Student: The target is coiled-coil-helix-coiled-coil-helix domain-containing protein 7, from Araneoidea.

Target sequence: MADFHQISNAERYEEAKKQFKERSERINPCVKERDLSLKCLDEFYYARRKCQPFFDNYNNCRKFWNFVTKERRKEGIKPYIPPPEEREQLKTEYLPRFKA

Starting minibinder: DEEDEEDDEDGESADSSKKFKEERAFWEAMFVVDEFIFPEFDDEDKSESLEYLAFARHKIEKALENFKFPPSVRQILLKALEMLIRKYRALEHQ

A model of the two together, with the target as the first chain:
Amino acid sequence: MADFHQISNAERYEEAKKQFKERSERINPCVKERDLSLKCLDEFYYARRKCQPFFDNYNNCRKFWNFVTKERRKEGIKPYIPPPEEREQLKTEYLPRFKA
Amino acid sequence: DEEDEEDDEDGESADSSKKFKEERAFWEAMFVVDEFIFPEFDDEDKSESLEYLAFARHKIEKALENFKFPPSVRQILLKALEMLIRKYRALEHQ
Repeated sequence: MADFHQISNAERYEEAKKQFKERSERINPCVKERDLSLKCLDEFYYARRKCQPFFDNYNNCRKFWNFVTKERRKEGIKPYIPPPEEREQLKTEYLPRFKA
Repeated sequence: DEEDEEDDEDGESADSSKKFKEERAFWEAMFVVDEFIFPEFDDEDKSESLEYLAFARHKIEKALENFKFPPSVRQILLKALEMLIRKYRALEHQ
């Protein structure tokens, strides 16, 4: 029925959005925590106060992975931002050093 | 009297659309700013990095066009735009 080629500008925008999301997931170890914060805003009619624990969780996640990235830069271990598949192992390795 | 013209004195019921969209847009933009400031781009893929920066800029510009944020919030977003534009230009020119 409808020919999607007639909405090529919309297609280009959606492709750019998809690529932005994919890159964001590579460079932000806390994407899930971000999405939970945004979902909370959707569920509570953007009631910021009720979502503060989700924002705090995101901030704590970022503080930890920023620490890991800085340590890897000091050690010359590239990629400095850990790839997704290594993150669980690196969490176990670095969490004691971060809390110390 | 027939133009009860949106007797929106109980503005709480009417704030559900624009106010909620404004707050959602602000937080989405703040997450974009946080992602941009934190990651050191691996510049191995210049074209991908430029596209990422352009889309980040677009998201913040659209939020600023569609909403009238409080002055302190607006300044944060404008500063983020300045940083994105400078980084884009630097990467583009090498």

Every structure and binding change here is predicted by computation rather than measured.

Would you expect swapping binder Arg24 to His to destabilise the complex?

Tutor: Yes, the complex is likely destabilised. Arg24, in the binder's first helix, lies against target Leu38 and forms a salt bridge with target Asp42. Histidine is shorter and mostly neutral, so it probably cannot keep that pairing, though this candidate cannot be placed reliably on the target. The starting design remains the running best.

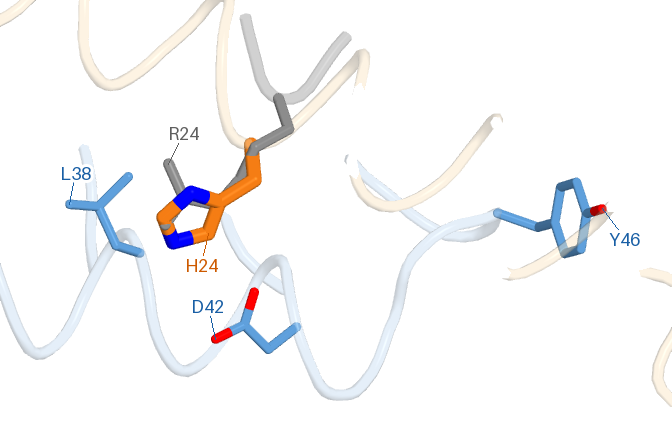
Binder Arg24 to His, with the old side chain gray, the new one orange, and target Leu38, Asp42 and Tyr46 blue. In every panel, a dashed line is a polar contact in that particular model; a bond that most other predictions lack is treated as absent in the text.

Student: What do Phe38 to Trp, Ser49 to Asn and Tyr52 to Ser together do to the interaction?

Tutor: They are predicted to tighten it, making this candidate the running best. In a binder loop, Trp38 keeps target Arg62 and Asn66 but gives up Trp65, Thr69 and Ile81. In the second helix, Asn49 preserves a hydrogen bond to target Arg23, while Ser52 retains target Phe20 and Arg23 but loses Ser24 and Ile27. Binder Phe36 now reaches target Phe20. Removing the bulky tyrosine may let neighbours settle, but no single swap can take the credit.

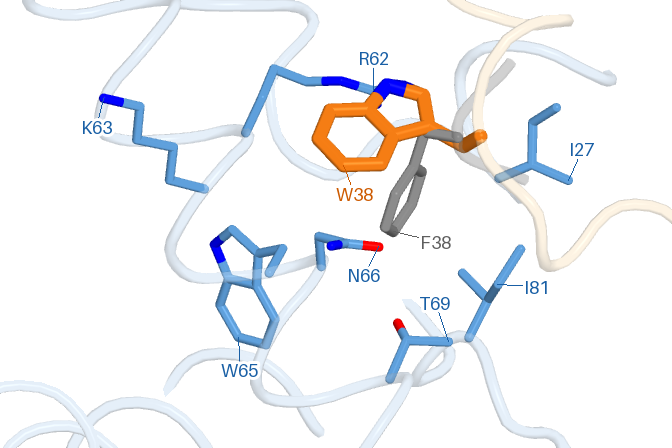
Binder Phe38 to Trp, with target Arg62, Trp65, Asn66, Thr69 and Ile81.

Student: Does Glu2 to Phe improve affinity?

Tutor: No, predicted affinity is steady, and the swap is not kept. Neither side chain makes lasting contact from this loop position. A salt bridge appears elsewhere, between binder Glu44 and target Arg23, without evident benefit.

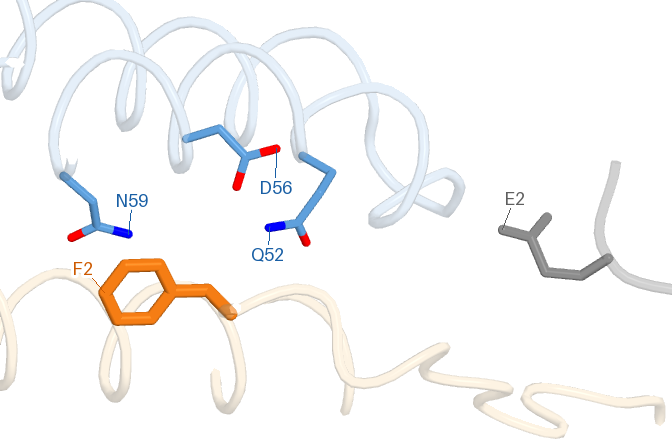
Binder Glu2 to Phe, with the old binder laid onto the new pose and target Gln52, Asp56 and Asn59 drawn.

Student: What's the verdict on Phe20 to Met with Glu48 to Arg?

Tutor: Unfavourable, with weaker predicted binding, so the running best stands. Binder Phe20, in the first helix, rests against target Tyr45 and Tyr46; methionine keeps only Tyr45. In the second helix, Glu48 pairs with target Arg26, whereas Arg48 ends up near target Arg73 as the binder shifts. Both reduced aromatic packing and charge repulsion could contribute.

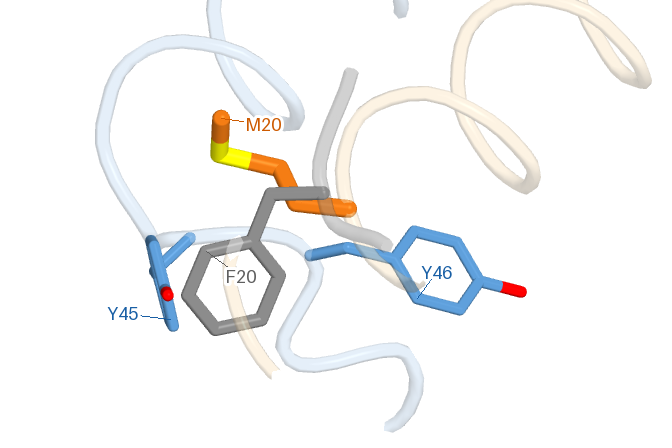
Binder Phe20 to Met, with target Tyr45 and Tyr46.

Student: Do Glu40 to Trp and Ala54 to Tyr impair binding?

Tutor: Yes, modelled binding is impaired, and neither is kept. Binder loop residue Glu40 forms a salt bridge with target Arg73; tryptophan loses it and only grazes target Arg23. Tyr54 gives the second helix new contacts with target Arg12 and Ala16, but the binder moves and its Glu48 parts from target Arg26. The added packing apparently fails to repay the losses.

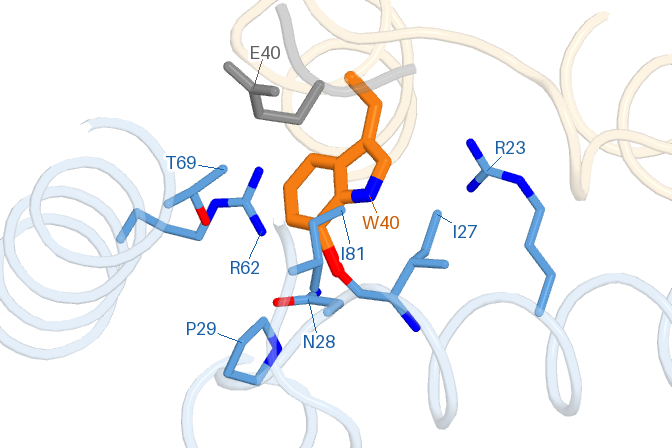
Binder Glu40 to Trp, with target residues including Arg23, Thr69 and Ile81.

Student: Would you expect Pro39 to Glu to destabilise the complex?

Tutor: No, its stability likely stays the same. This loop proline only brushes target Asn66 and Arg73, and glutamate finds no regular partner, so little seems at stake. The running best keeps proline.

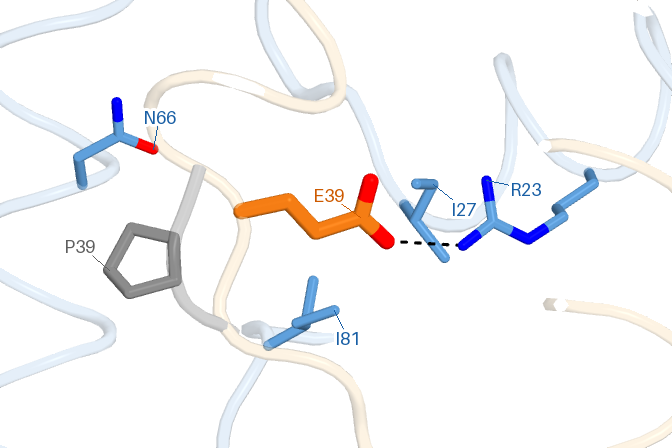
Binder Pro39 to Glu, with target Arg23, Ile27, Asn66 and Ile81.

Student: Say what Asp1 to Asn, Arg24 to Asp and Glu44 to Gln do to the interaction.

Tutor: They are predicted to loosen it greatly, and all are dropped. No dependable bound arrangement emerges, so any explanation rests on the old contacts. Binder Asp24 would put a negative charge near target Asp42, where arginine supplies a positive one. In the binder's loops, Gln44 would forfeit a salt bridge to target Arg26, while Asp1 has no stable contact to lose. As with histidine, losing Arg24 is a plausible cause.

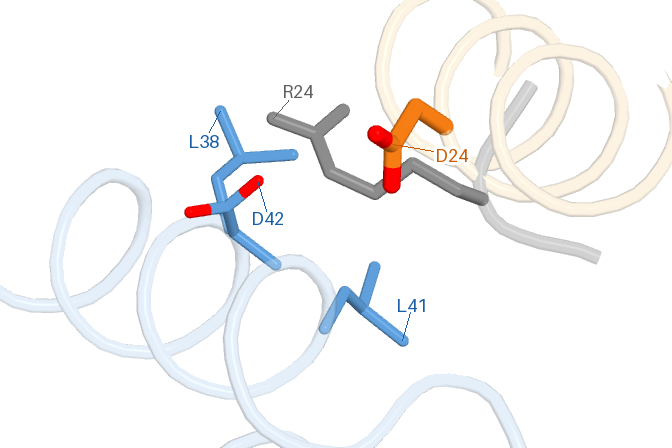
Binder Arg24 to Asp, with target Leu38, Leu41 and Asp42.

Student: Can you tell me whether Glu23 to Leu, Trp27 to Tyr and Val32 to Ala improve affinity?

Tutor: Computed affinity is about level, so the running best stays. Along the first helix, Leu23 loses the salt bridge to target Arg48 but gains contact with target Leu41. Tyr27 still covers target Leu41 and Phe55 and adds a hydrogen bond to Arg48, while Ala32 still meets target Phe20. The gains and losses may cancel.

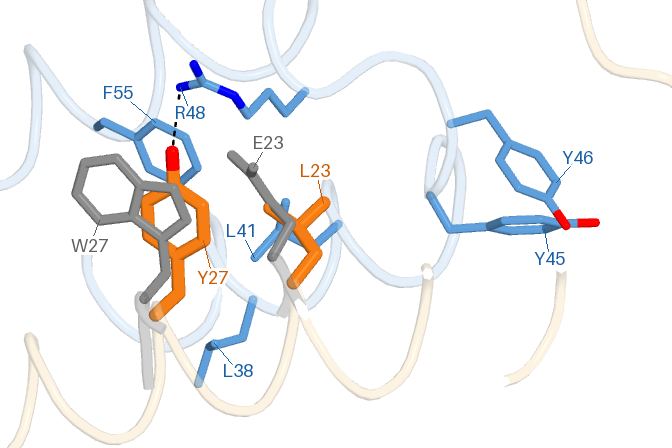
Binder Trp27 to Tyr and Glu23 to Leu, with target residues including Leu41, Arg48 and Phe55.

Student: What's the verdict on Asp34 to Tyr plus Glu48 to Ile?

Tutor: Unfavourable: binding is expected to weaken, and both are discarded. Asp34, in the first helix, hydrogen-bonds to target Tyr58 and pairs with target Arg62. Tyrosine stays against Tyr58 but loses that hydrogen bond and the salt bridge. Ile48 likewise loses the bridge to target Arg26. These arginines seem to prefer acidic partners, though the two effects cannot be separated.

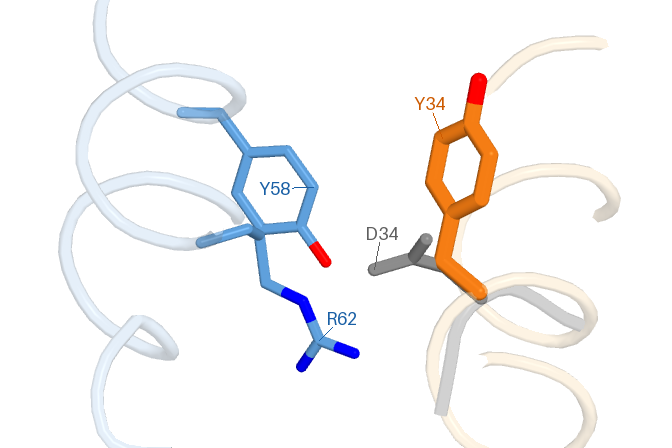
Binder Asp34 to Tyr, with target Tyr58 and Arg62.

Student: Do Glu23 to Arg and Ser72 to Val impair binding?

Tutor: No, they improve predicted binding, and this candidate becomes the running best. Binder Arg23 lies against target Tyr45, giving up glutamate's salt bridge to target Arg48. Position 72, in the third helix, has no sustained contact either way. The binder shifts, bringing its Phe36 against target Ser24 and Ile27, and its Asp42 against target Pro79. That repositioning may explain the gain.

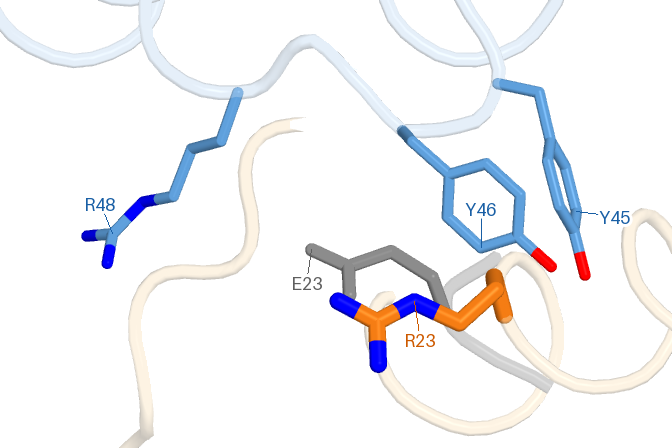
Binder Glu23 to Arg, with target Tyr45, Tyr46 and Arg48.

Student: Would you expect Val32 to Phe, Glu40 to Gly and Phe55 to Leu to destabilise the complex?

Tutor: Yes, it is likely destabilised severely, so none is kept. The candidate's placement is uncertain. In the running best, Phe55 in the second helix nestles among target Tyr13, Ala16, Lys17 and Phe20, a patch leucine may fill poorly. Gly40 cannot form the salt bridge to target Arg73, and Phe32 adds bulk where valine only skims target Phe20. Any of these could matter.

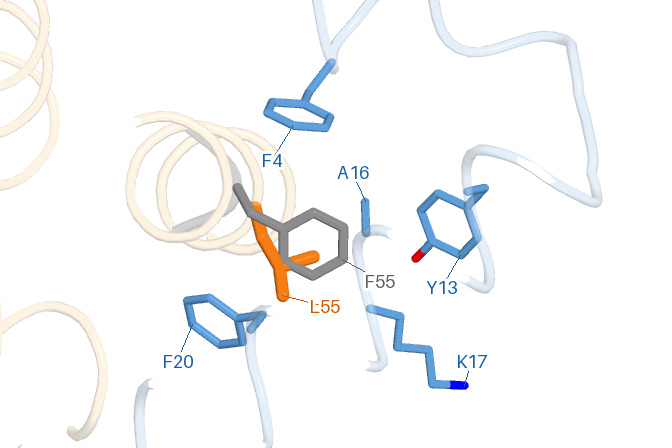
Binder Phe55 to Leu, laid onto the earlier design's pose, with target Phe4, Tyr13, Ala16, Lys17 and Phe20.

Student: What do Lys19 to Arg and Phe55 to Tyr do to the interaction?

Tutor: They loosen it sharply in the prediction, leaving the running best unchanged. Arg19, in the first helix, loses only a glancing contact with target Tyr45. Binder Tyr55 keeps phenylalanine's neighbours and even hydrogen-bonds to target Tyr13. Burying a hydroxyl might be costly, but the contacts do not explain so large a drop.

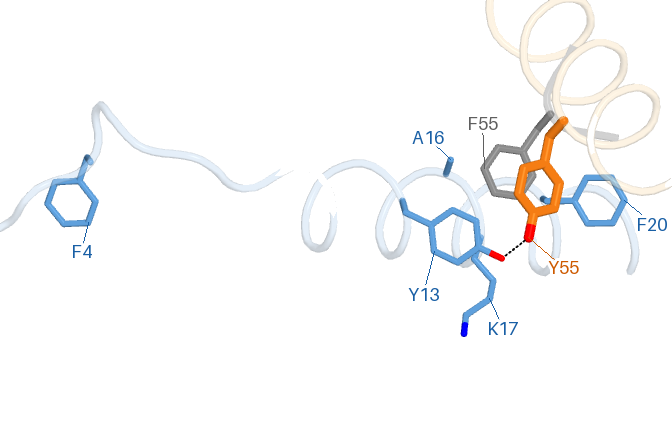
Binder Phe55 to Tyr, with target Phe4, Tyr13, Ala16, Lys17 and Phe20.

Student: Does Phe20 to Tyr with Glu51 to Lys improve affinity?

Tutor: No, predicted affinity drops, and neither is carried forward. Binder Tyr20 gains a hydrogen bond to target Asp42 and contact with target Tyr46, but loses a backbone hydrogen bond to target Tyr45. Lys51, in the second helix, just reaches target Gln19. Binder Glu40 also loses its backbone hydrogen bond to target Arg73. The contacts leave the cause unclear.

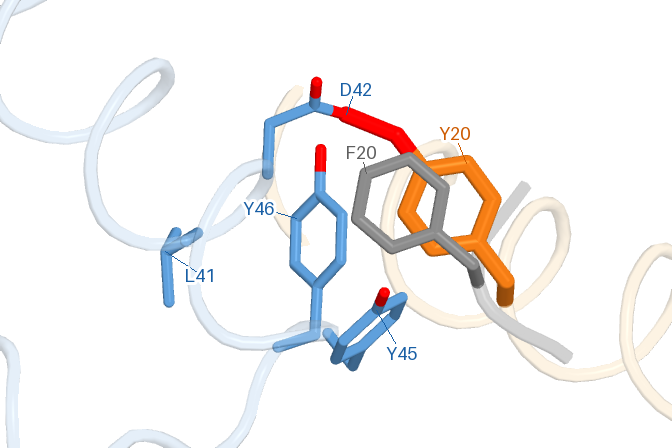
Binder Phe20 to Tyr, with target Leu41, Asp42, Tyr45 and Tyr46.

Student: What's the verdict on Phe55 to His?

Tutor: Strongly unfavourable, with much weaker predicted binding, so phenylalanine stays. Histidine keeps target Phe20 but loses Tyr13, Ala16 and Lys17, and the binder shifts. Because this swap comes alone, it is the clearest sign that this patch needs a large nonpolar ring.

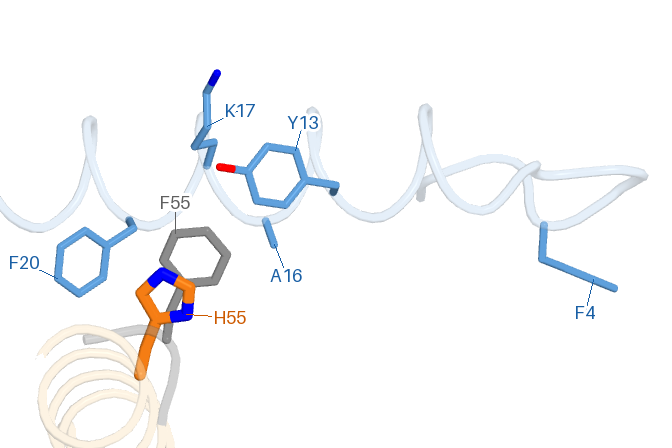
Binder Phe55 to His, with target Phe4, Tyr13, Ala16, Lys17 and Phe20.

Student: Do Glu6 to Lys, Asp34 to His and Asn49 to Pro impair binding?

Tutor: Yes, modelled binding is badly impaired, and the running best holds. Binder His34 keeps the hydrogen bond to target Tyr58 but loses the salt bridge to target Arg62. Pro49 loses the hydrogen bond to target Arg23 and may distort the second helix, since proline lacks a backbone amide hydrogen. The binder also shifts, while its loop position 6 remains without a steady partner.

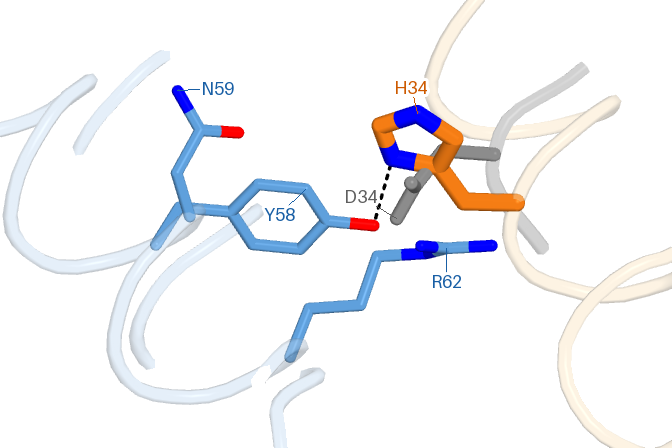
Binder Asp34 to His, with target Tyr58, Asn59 and Arg62.

Student: Would you expect Leu84 to Thr to destabilise the complex?

Tutor: No, the complex is likely stabilised, and this becomes the running best. Position 84, in the third helix, makes no consistent target contact before or after, so the effect is presumably indirect. Binder Val32, Phe36 and Asp42 gain contact with target Phe20, Arg23 and Ile81 respectively, while binder Asp45 loses a salt bridge to target Arg23. How threonine brings this about is unclear.

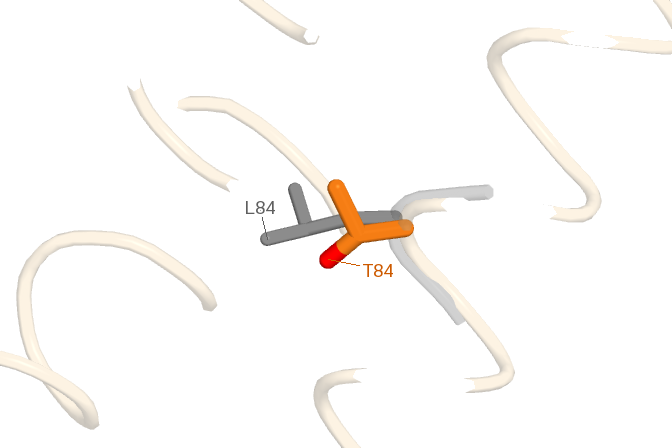
Binder Leu84 to Thr, with no target residue close enough to draw.

Student: Which design is best overall?

Tutor: That last candidate, predicted to bind far better than the start. It carries Glu23 to Arg, Phe38 to Trp, Ser49 to Asn, Tyr52 to Ser, Ser72 to Val and Leu84 to Thr, and its interface is modelled with confidence.

Final sequence: DEEDEEDDEDGESADSSKKFKERRAFWEAMFVVDEFIWPEFDDEDKSENLESLAFARHKIEKALENFKFPPVVRQILLKALEMTIRKYRALEHQ

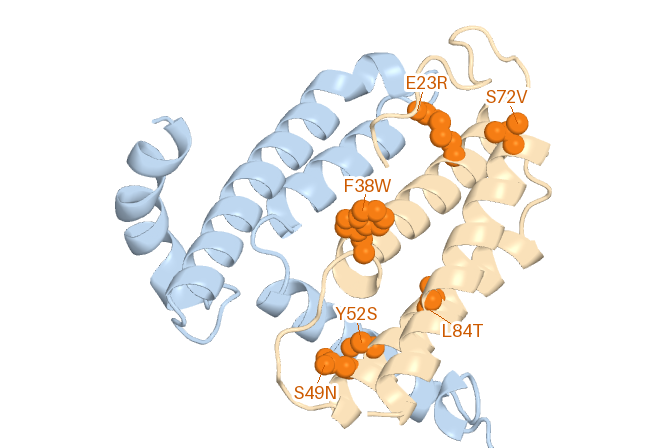
The final complex, with the target pale blue, the binder pale orange and side chains that differ from the start as orange spheres.

Student: What does this target want from a binder?

Tutor: The predictions favour aromatic packing flanked by matched charges. Binder position 55 prefers phenylalanine against target Tyr13, Ala16, Lys17 and Phe20. In the first helix, binder Phe20 meets target Tyr45, Trp27 covers target Leu41 and Phe55, Phe31 meets target Leu38 and Tyr58, and Phe36 meets target Phe20 and Ile27. Tyrosine appears tolerable at 27, while 31 and 36 are supported by contacts alone.

For charge, they favour binder Arg24 opposite target Asp42, and acids facing the target's arginines: Asp34 with Arg62, Glu35 with Arg34, and Glu48 with Arg23 and Arg26. Binder position 49 suits a small hydrogen-bonding partner for target Arg23.

They disfavour histidine at binder 24 or 55. Combined swaps also caution against aspartate at 24, leucine or tyrosine at 55, methionine or tyrosine at 20, proline at 49, and removing the acids at 34, 40 or 48. An extra hydrogen bond does not guarantee better predicted binding, so judge each swap by how the whole binder settles.